Designing an antibody against a sugar fermentation stimulation protein homolog

The target is the sugar fermentation stimulation protein homolog from Geodia barretti, or possibly one domain of it: MLDGSNGRCYIETKSVTLVVDGVGLFPDAPTERGAKHMRSLDQAVAEGHRAAVVFVVQRSDAVAFAPHETADPNFCSALRHSLSCGVEVFAYNCRVSEQSIELDSPLPVRL

The starting antibody Fv, numbered sequentially along each chain: VH: EVQLVQSGAEVKKPGSSVKVSCKASGYTFNRNDISWVRQAPGQGLEWMGVIMTFFGTTNYAQKFQGRVTITADESTSTAYMELSSLRSEDTAVYYCARLDRYYGFVMDYWGQGTLVTVSS VL: NFMLTQPHSVSESPGKTVTISCTRSSGSIEKYSVQWYQQRPGSAPTTVIYENYKRPSGVPDRFSGSIDSSSNSASLTISGLKTEDEADYYCQSWGYKGGYMVFGGGTKLTVL

Structure prediction before any mutation:
């Protein structure tokens, strides 16, 4: 959770390790917890806060991100609903060092 | 309708700085990023950098690293580009453009441009 | 880093077809989507093609985009050429390292 000058910003991060044909895909298996997290972000926006989900793709061959429809259609529906409610959706590659994982560059999000 | 309205033309001396504003309307400001692109007279488009408006983080073209600062103010839906240590070759039209995260990083809406003239 | 190379100018008669190429120097053209912008004198650029092939609302279907993996290039094709198509055209793509954008050098289209 980030606390801005005029309210709170709720951020959920998701690690993405599956890449197919250059597209990072989340989730790699069904995740009821993932959909629950999206509903929590929806509630935060409904209460007047800012909310985002950030997909951190840990593969250098990724050039885009998309939700993985065949792995978890319920999560994918929840994600799209959250976007329509005002939850922001981001995807990034990361740079990994011995001391840290850092966001490196943004990826386009295909919904 | 989405609009990006930029500040007016400026005339600057070498060695000074310029700060161009870009006021966005017609969409949720933090939904999209703001990119800055310049065009010297008779020349092509040159990408300068981007601010990821939700996080306030930036990424600059190597050519401008150390001279450019891009900022954003969500409360006024305004992005700014400041270029320091101006030289005559910095004479150009400076554009802001909305960068769409969902459609391949297209710059789908552009400001009208701000002419910055650097002359001694 | 990479470069996008376009011809400096092309010309063609009204009613004909013109193709403007955009060759990527490194990294696969098919992995990093290509956008095309039209710029008339004194105006800001506008999008005519995004994501390699797609037209924004209001762009006529005589504008089309294509990708050729074997030559590592993208192309903008304008059929049924009209005098109002006379403009500068820029391709744009992006790079994985640092998430930065690159424009091609631009192509001046003259409609004779």
């Amino acid at each position: 959770m980030l606390d801005g000058s005029n309210g709170r910003c709720y951020i959920e991060t998701k690690s993405v390790t599956l890449v197919v044909d250059g597209v990072g895909l989340f989730p790699d298996a069904p995740t009821e917890r993932g959909a629950k997290h999206m509903r929590s972000l929806d509630q935060a926006v409904a209460e007047g806060h800012r909310a985002a989900v950030v997909f951190v793709v840990q593969r250098s061959d990724a050039v885009a991100f998309a939700p993985h429809e065949t792995a978890d259609p319920n999560f994918c529906s929840a994600l799209r609903h959250s976007l329509s409610c005002g939850v922001e959706v981001f995807a990034y590659n990361c740079r990994v060092s011995e001391q840290s994982i850092e966001l490196d560059s943004p990826l386009p999000v295909r919904l | 309708e989405v609009q990006l309205v930029q500040s007016g033309a400026e005339v600057k001396k070498p060695g000074s700085s310029v700060k161009v504003s870009c006021k966005a309307s017609g969409y949720t400001f933090n939904r999209n990023d703001i990119s800055w692109v310049r065009q010297a007279p008779g020349q092509g488009l040159e990408w300068m950098g981007v601010i990821m408006t939700f996080f306030g983080t930036t990424n600059y073209a190597q050519k401008f690293q150390g001279r450019v600062t891009i900022t954003a103010d969500e409360s006024t839906s305004t992005a700014y580009m400041e270029l320091s240590s101006l030289r005559s070759e910095d004479t150009a039209v400076y554009y802001c453009a909305r960068l769409d995260r969902y459609y391949g990083f297209v710059m789908d809406y552009w400001g009208q441009g701000t002419l910055v003239t650097v002359s001694s | 880093n990479f470069m996008l190379t376009q011809p400096h100018s092309v010309s063609e008669s009204p009613g004909k077809t013109v193709t403007i190429s955009c060759t990527r120097s490194s990294g696969s053209i098919e992995k990093y989507s290509v956008q095309w912008y039209q710029q008339r004198p004194g105006s800001a650029p506008t999008t005519v093609i995004y994501e390699n092939y797609k037209r924004p609302s209001g762009v006529p279907d005589r504008f089309s985009g294509s990708i050729d993996s074997s030559s590592n290039s993208a192309s903008l094709t304008i059929s049924g050429l009209k005098t109002e198509d006379e403009a500068d055209y820029y391709c744009q793509s992006w790079g994985y390292k640092g998430g930065y954008m690159v424009f091609g050098g631009g192509t001046k289209l003259t409609v004779l």

All structures and binding changes described here are computational predictions, not experimental observations.

1. The first round pairs heavy-chain N30R/Y102R, and predicted affinity is far lower than for the starting design, which remains the incumbent. Heavy-chain Tyr102, in CDR-H3, rests against target Leu83 and Val109 and hydrogen-bonds to the Val89 backbone, while Asn30, in CDR-H1, only grazes target Arg50 and Glu88. The variant cannot be placed reliably. Arginine may suit neither a hydrophobic patch nor a spot beside another arginine, but the two effects cannot be separated.

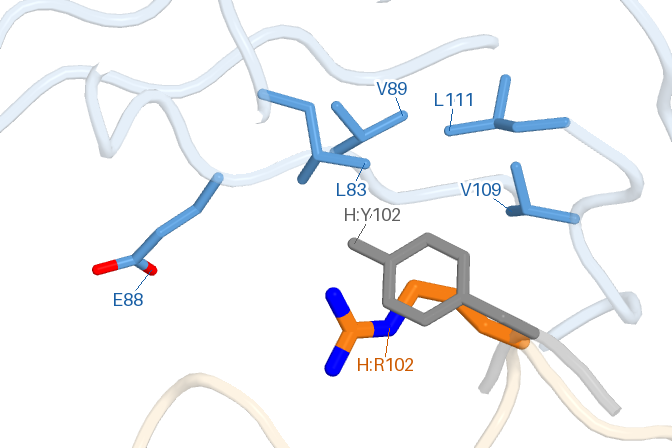
Heavy-chain Y102R near target Leu83, Val89 and Val109, with the old side chain gray, the new one orange and target residues blue. These views use one predicted model apiece and draw its polar contacts as dashes; the discussion ignores those that don't recur across predictions.

2. Heavy-chain F54D ranks far worse than the incumbent. This CDR-H2 phenylalanine nestles among target Cys9, Arg50, Ala52, Glu88 and Phe90, and its backbone hydrogen-bonds to Arg50. No dependable structure emerges with aspartate, which probably gives up the ring's packing and brings a negative charge close to target Glu88.

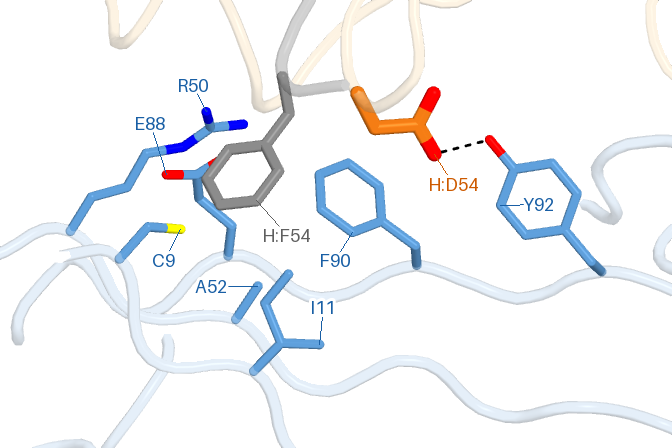
Heavy-chain F54D among target Cys9, Arg50, Ala52, Glu88 and Phe90.

3. With heavy-chain Y102N alone, the antibody is expected to be a much weaker binder. Its position on the target becomes uncertain, so the new contacts are unknown. Asparagine can still make hydrogen bonds, which suggests that the more important loss is the broad ring that tyrosine lays against target Leu83 and Val109.

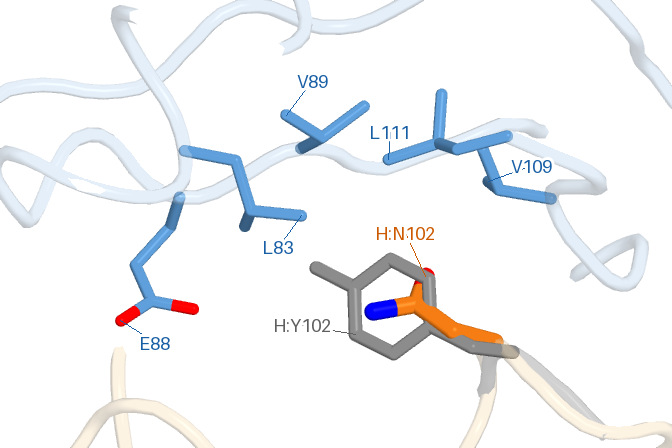
Heavy-chain Y102N beside target Leu83, Val89 and Val109.

4. The heavy-chain swap F54Q is predicted to impair binding severely. Glutamine is neutral and longer than aspartate, yet it too yields no trustworthy complex. Charge alone is therefore unlikely to explain round 2: the site around target Cys9, Ala52 and Phe90 seems to need a large nonpolar side chain.

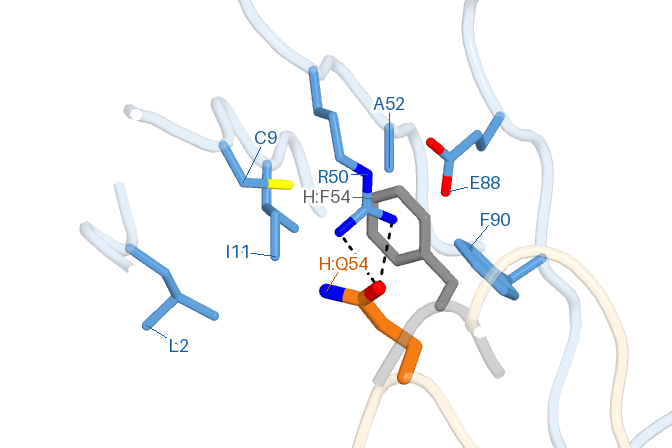
Heavy-chain F54Q with target Cys9, Ile11, Ala52 and Phe90.

5. Heavy-chain F105Y and light-chain Y96R together rank better, and this design becomes the incumbent. Heavy-chain Tyr105 keeps phenylalanine's contacts with target Pro106 and Pro108, though not Leu107. In CDR-L3, light-chain Tyr96 lies against target Asn93 and makes a backbone hydrogen bond to Ser105, whereas its arginine replacement only brushes target Val63. Elsewhere in the heavy chain, Asn30 gains a hydrogen bond to target Arg50, Met52 reaches target Ser105, and Phe54 trades target Ala52 for Ile11, while Arg31 loses its polar links to target Leu83 and Glu88. The gain may reflect this wider resettling, and neither swap can take the credit alone.

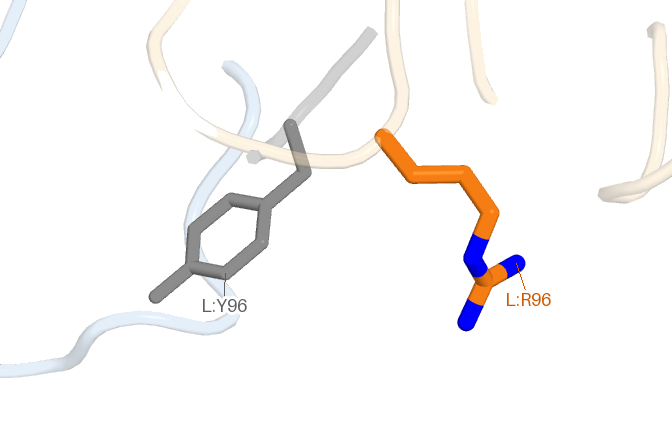
Light-chain Y96R, with the old binder laid onto the new pose and no target residue near enough to draw.

6. Predicted affinity is far lower with heavy-chain M52R. The CDR-H2 methionine fits against target Tyr92, Ser105 and Pro106, and the arginine variant finds no convincing binding mode. Both side chains are long and flexible, but a bulky charged tip is probably costly to bury between an aromatic ring and a proline.

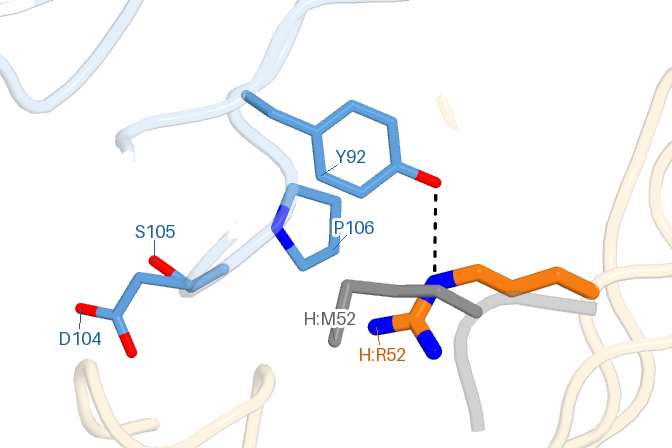
Heavy-chain M52R next to target Tyr92, Asp104, Ser105 and Pro106.

7. Heavy-chain Y102F is predicted to improve binding and is carried forward. Removing the hydroxyl costs the hydrogen bond and packing with target Val89, but the ring stays on Leu83 and Val109 and now reaches Leu111. A backbone-to-backbone hydrogen bond also forms with target Val109. Meanwhile, heavy-chain Arg31 regains its salt bridge to target Glu88, and heavy-chain Met52 touches target Asp104. This patch of leucines and valines apparently values the ring more than its polar tip, which fits the asparagine result.

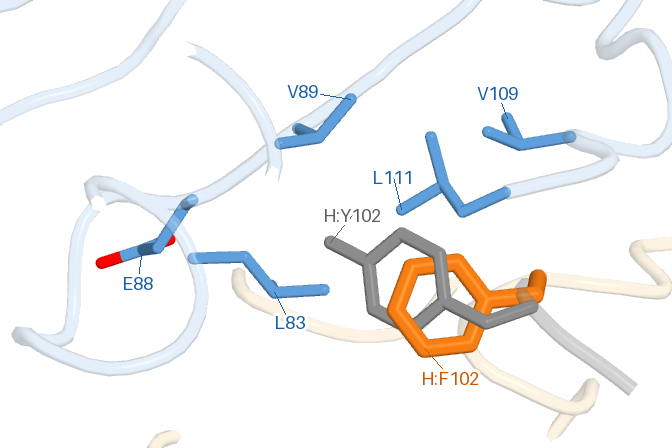
Heavy-chain Y102F among target Leu83, Val89, Val109 and Leu111.

8. Heavy-chain N59E/F102I ranks far worse than the new incumbent. Before the swaps, heavy-chain Asn59 hydrogen-bonds to the backbone of target Asp104, and heavy-chain Phe102 covers target Leu83, Val109 and Leu111. Afterward, the complex is too uncertain to read. Glutamate may be repelled by the target's aspartate, and branched isoleucine, although hydrophobic, may not span the patch as a flat ring does. Either or both could be responsible.

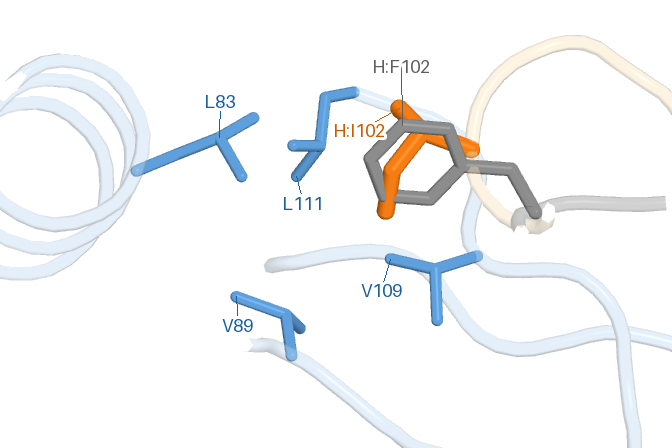
Heavy-chain F102I facing target Leu83, Val89, Val109 and Leu111.

9. Combining heavy-chain D33L with light-chain R96Y is expected to give a much weaker binder. Heavy-chain Asp33 skims target Tyr92 and Pro106, while leucine there holds no lasting contact. Light-chain Arg96 lies loosely along target Ser60 to Val63, Asn93 and Asp104, and the restored tyrosine only grazes Ser60. Heavy-chain Asn30 loses its bond to target Arg50, and heavy-chain Met52 leaves target Asp104 and Ser105, although CDR-H2 gains packing on target Glu88 and Phe90. These mixed changes do not readily explain so large a drop.

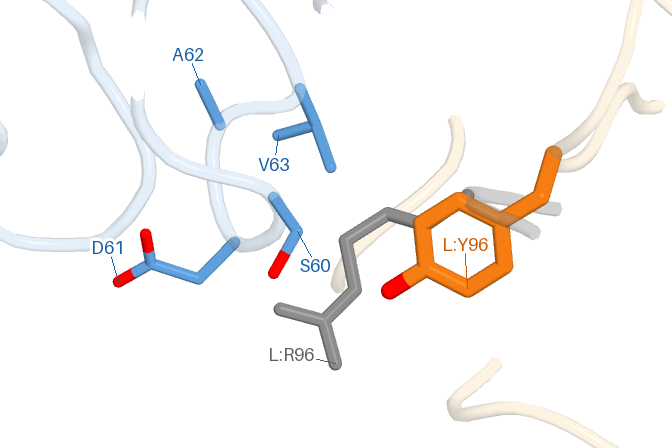
Light-chain R96Y alongside target Ser60, Asp61, Ala62 and Val63.

10. With heavy-chain G104P, predicted affinity is higher, and the swap joins the incumbent. The CDR-H3 glycine hardly meets target Pro106, whereas proline lies along Pro106, Leu107 and Pro108. Light-chain Arg96 also gains a hydrogen bond to the backbone of target Ser60, while heavy-chain Met52 loses touch with target Asp104. Proline offers a nonpolar surface to a nonpolar stretch of the target, and it may also stiffen the antibody loop in a shape suited to binding.

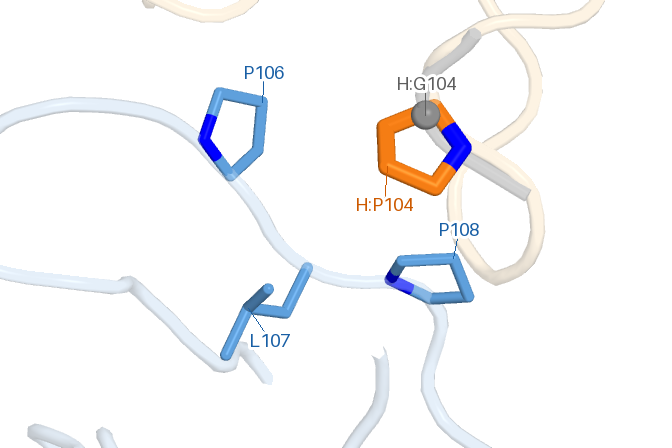
Heavy-chain G104P beside target Pro106, Leu107 and Pro108.

11. Heavy-chain N30I ranks about the same, so the incumbent stays. Asparagine's hydrogen bond to target Arg50 gives way to faint contact with Arg50 and Glu88. Heavy-chain Met52 also leaves target Ser105, but gains elsewhere may compensate: heavy-chain Arg101 forms a salt bridge with target Glu88, and light-chain Arg96 adds hydrogen bonds to target Arg59 and Asn93.

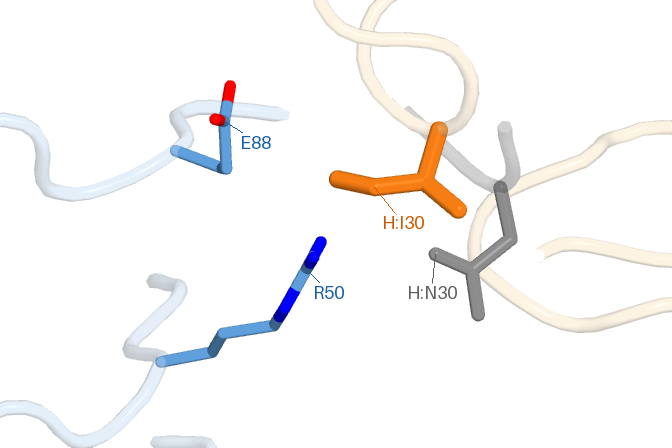
Heavy-chain N30I near target Arg50 and Glu88.

12. Heavy-chain N30D leaves predicted affinity essentially unchanged and is not kept. The hydrogen bond to target Arg50 becomes a salt bridge, whose attraction may be offset by the cost of pulling water away from both charges. With asparagine, isoleucine and aspartate ranking alike, this position seems to contribute little.

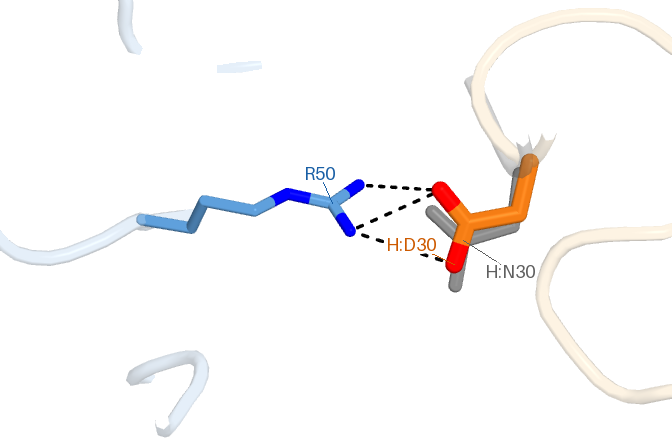
Heavy-chain N30D with target Arg50.

13. The heavy-chain pair N59F/Y105M is predicted to impair binding. Phe59 leans on target Asp104 and Ser105 in place of asparagine's hydrogen bond to the Asp104 backbone. Heavy-chain Met105 touches target Pro108 but lacks tyrosine's packing and hydrogen bond at Pro106. Other contacts shift both ways: light-chain Trp94 gains target Leu107, for example, while heavy-chain Phe55 loses target Leu103. The new contacts plausibly fail to repay the lost bonds to the target's backbone, though neither swap is tested alone.

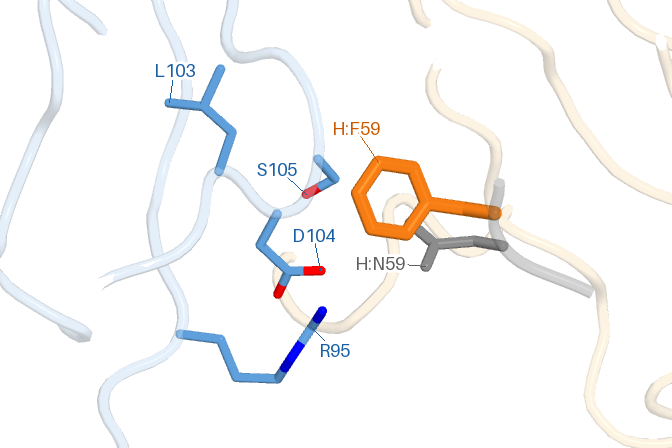
Heavy-chain N59F by target Arg95, Leu103, Asp104 and Ser105.

14. Heavy-chain F54W/Y105W is expected to be a weaker binder than the incumbent. Trp54 retains phenylalanine's contacts with target Cys9, Ile11, Ala52 and Phe90 and adds Arg50. Heavy-chain Trp105, like tyrosine, rests on target Pro106 and bonds to its backbone. Apart from a lost hydrogen bond between light-chain Gly98 and target Asp104, the contacts offer little explanation. One or both larger rings may subtly disturb the fit.

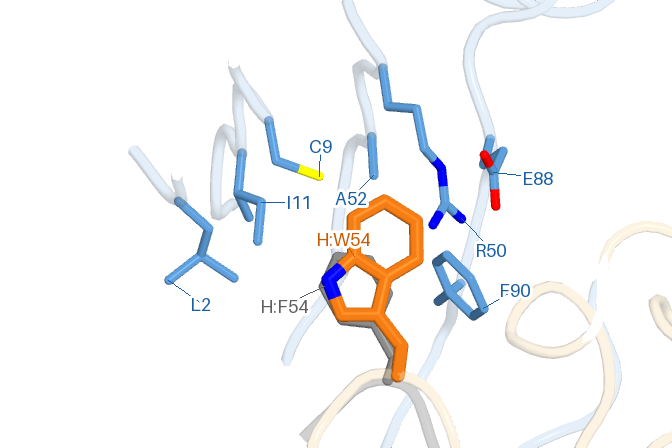
Heavy-chain F54W among target Cys9, Ile11, Arg50, Ala52 and Phe90.

15. Light-chain K97H/G98H ranks about level with the incumbent and is not adopted. Lys97 only brushes target Asp104, and histidine there makes no stable contact. Light-chain His98 keeps glycine's backbone hydrogen bond to target Asp104, adds a side-chain bond to it, and packs against target Arg95 and Asp104. The extra contacts bring no net predicted gain, perhaps because they replace similarly good interactions with water.

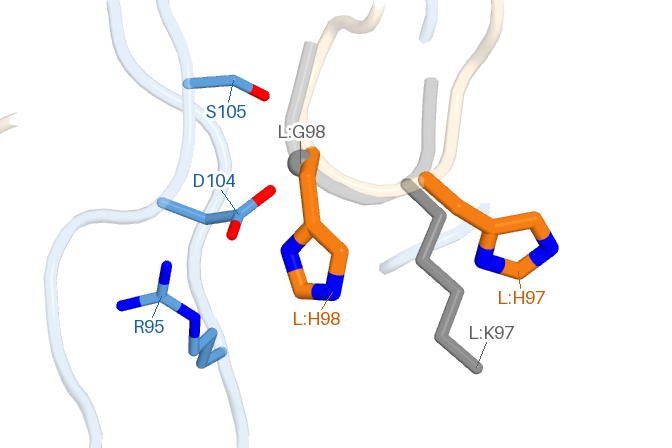
Light-chain K97H/G98H near target Arg95, Asp104 and Ser105.

The best design overall is the incumbent from round 10, carrying heavy-chain Y102F/G104P/F105Y and light-chain Y96R. It ranks far better than the start, and its interface is modelled with confidence.

Its sequence is: VH: EVQLVQSGAEVKKPGSSVKVSCKASGYTFNRNDISWVRQAPGQGLEWMGVIMTFFGTTNYAQKFQGRVTITADESTSTAYMELSSLRSEDTAVYYCARLDRFYPYVMDYWGQGTLVTVSS VL: NFMLTQPHSVSESPGKTVTISCTRSSGSIEKYSVQWYQQRPGSAPTTVIYENYKRPSGVPDRFSGSIDSSSNSASLTISGLKTEDEADYYCQSWGRKGGYMVFGGGTKLTVL

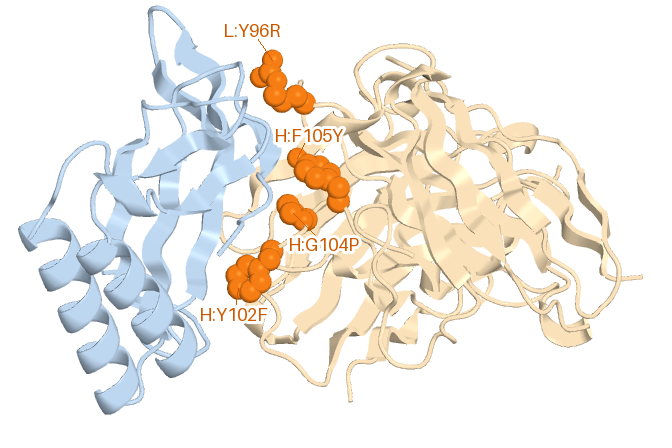
The whole final complex, with the target pale blue, the binder pale orange and side chains that differ from the start as orange spheres.

Against this target, the predictions favor a nonpolar core supplied mainly by the heavy chain. In CDR-H2, that means phenylalanine at 54 for target Cys9, Ile11, Ala52 and Phe90, and methionine at 52 beside target Tyr92, which the untested heavy-chain Phe55 also contacts. In CDR-H3, it means phenylalanine at 102 for target Leu83, Val109 and Leu111, and proline at 104 along target Pro106 to Pro108.

Around that core, the favored design hydrogen-bonds to the target's backbone through heavy-chain Asn59 and Tyr105 and light-chain Arg96, although support for these comes only from paired swaps. Heavy-chain 30 and light-chain 97 and 98 tolerate some change without predicted benefit. The predictions argue most clearly against charged or strongly polar side chains at heavy-chain 52, 54 and 102, and also against enlarging both heavy-chain 54 and 105 to tryptophan.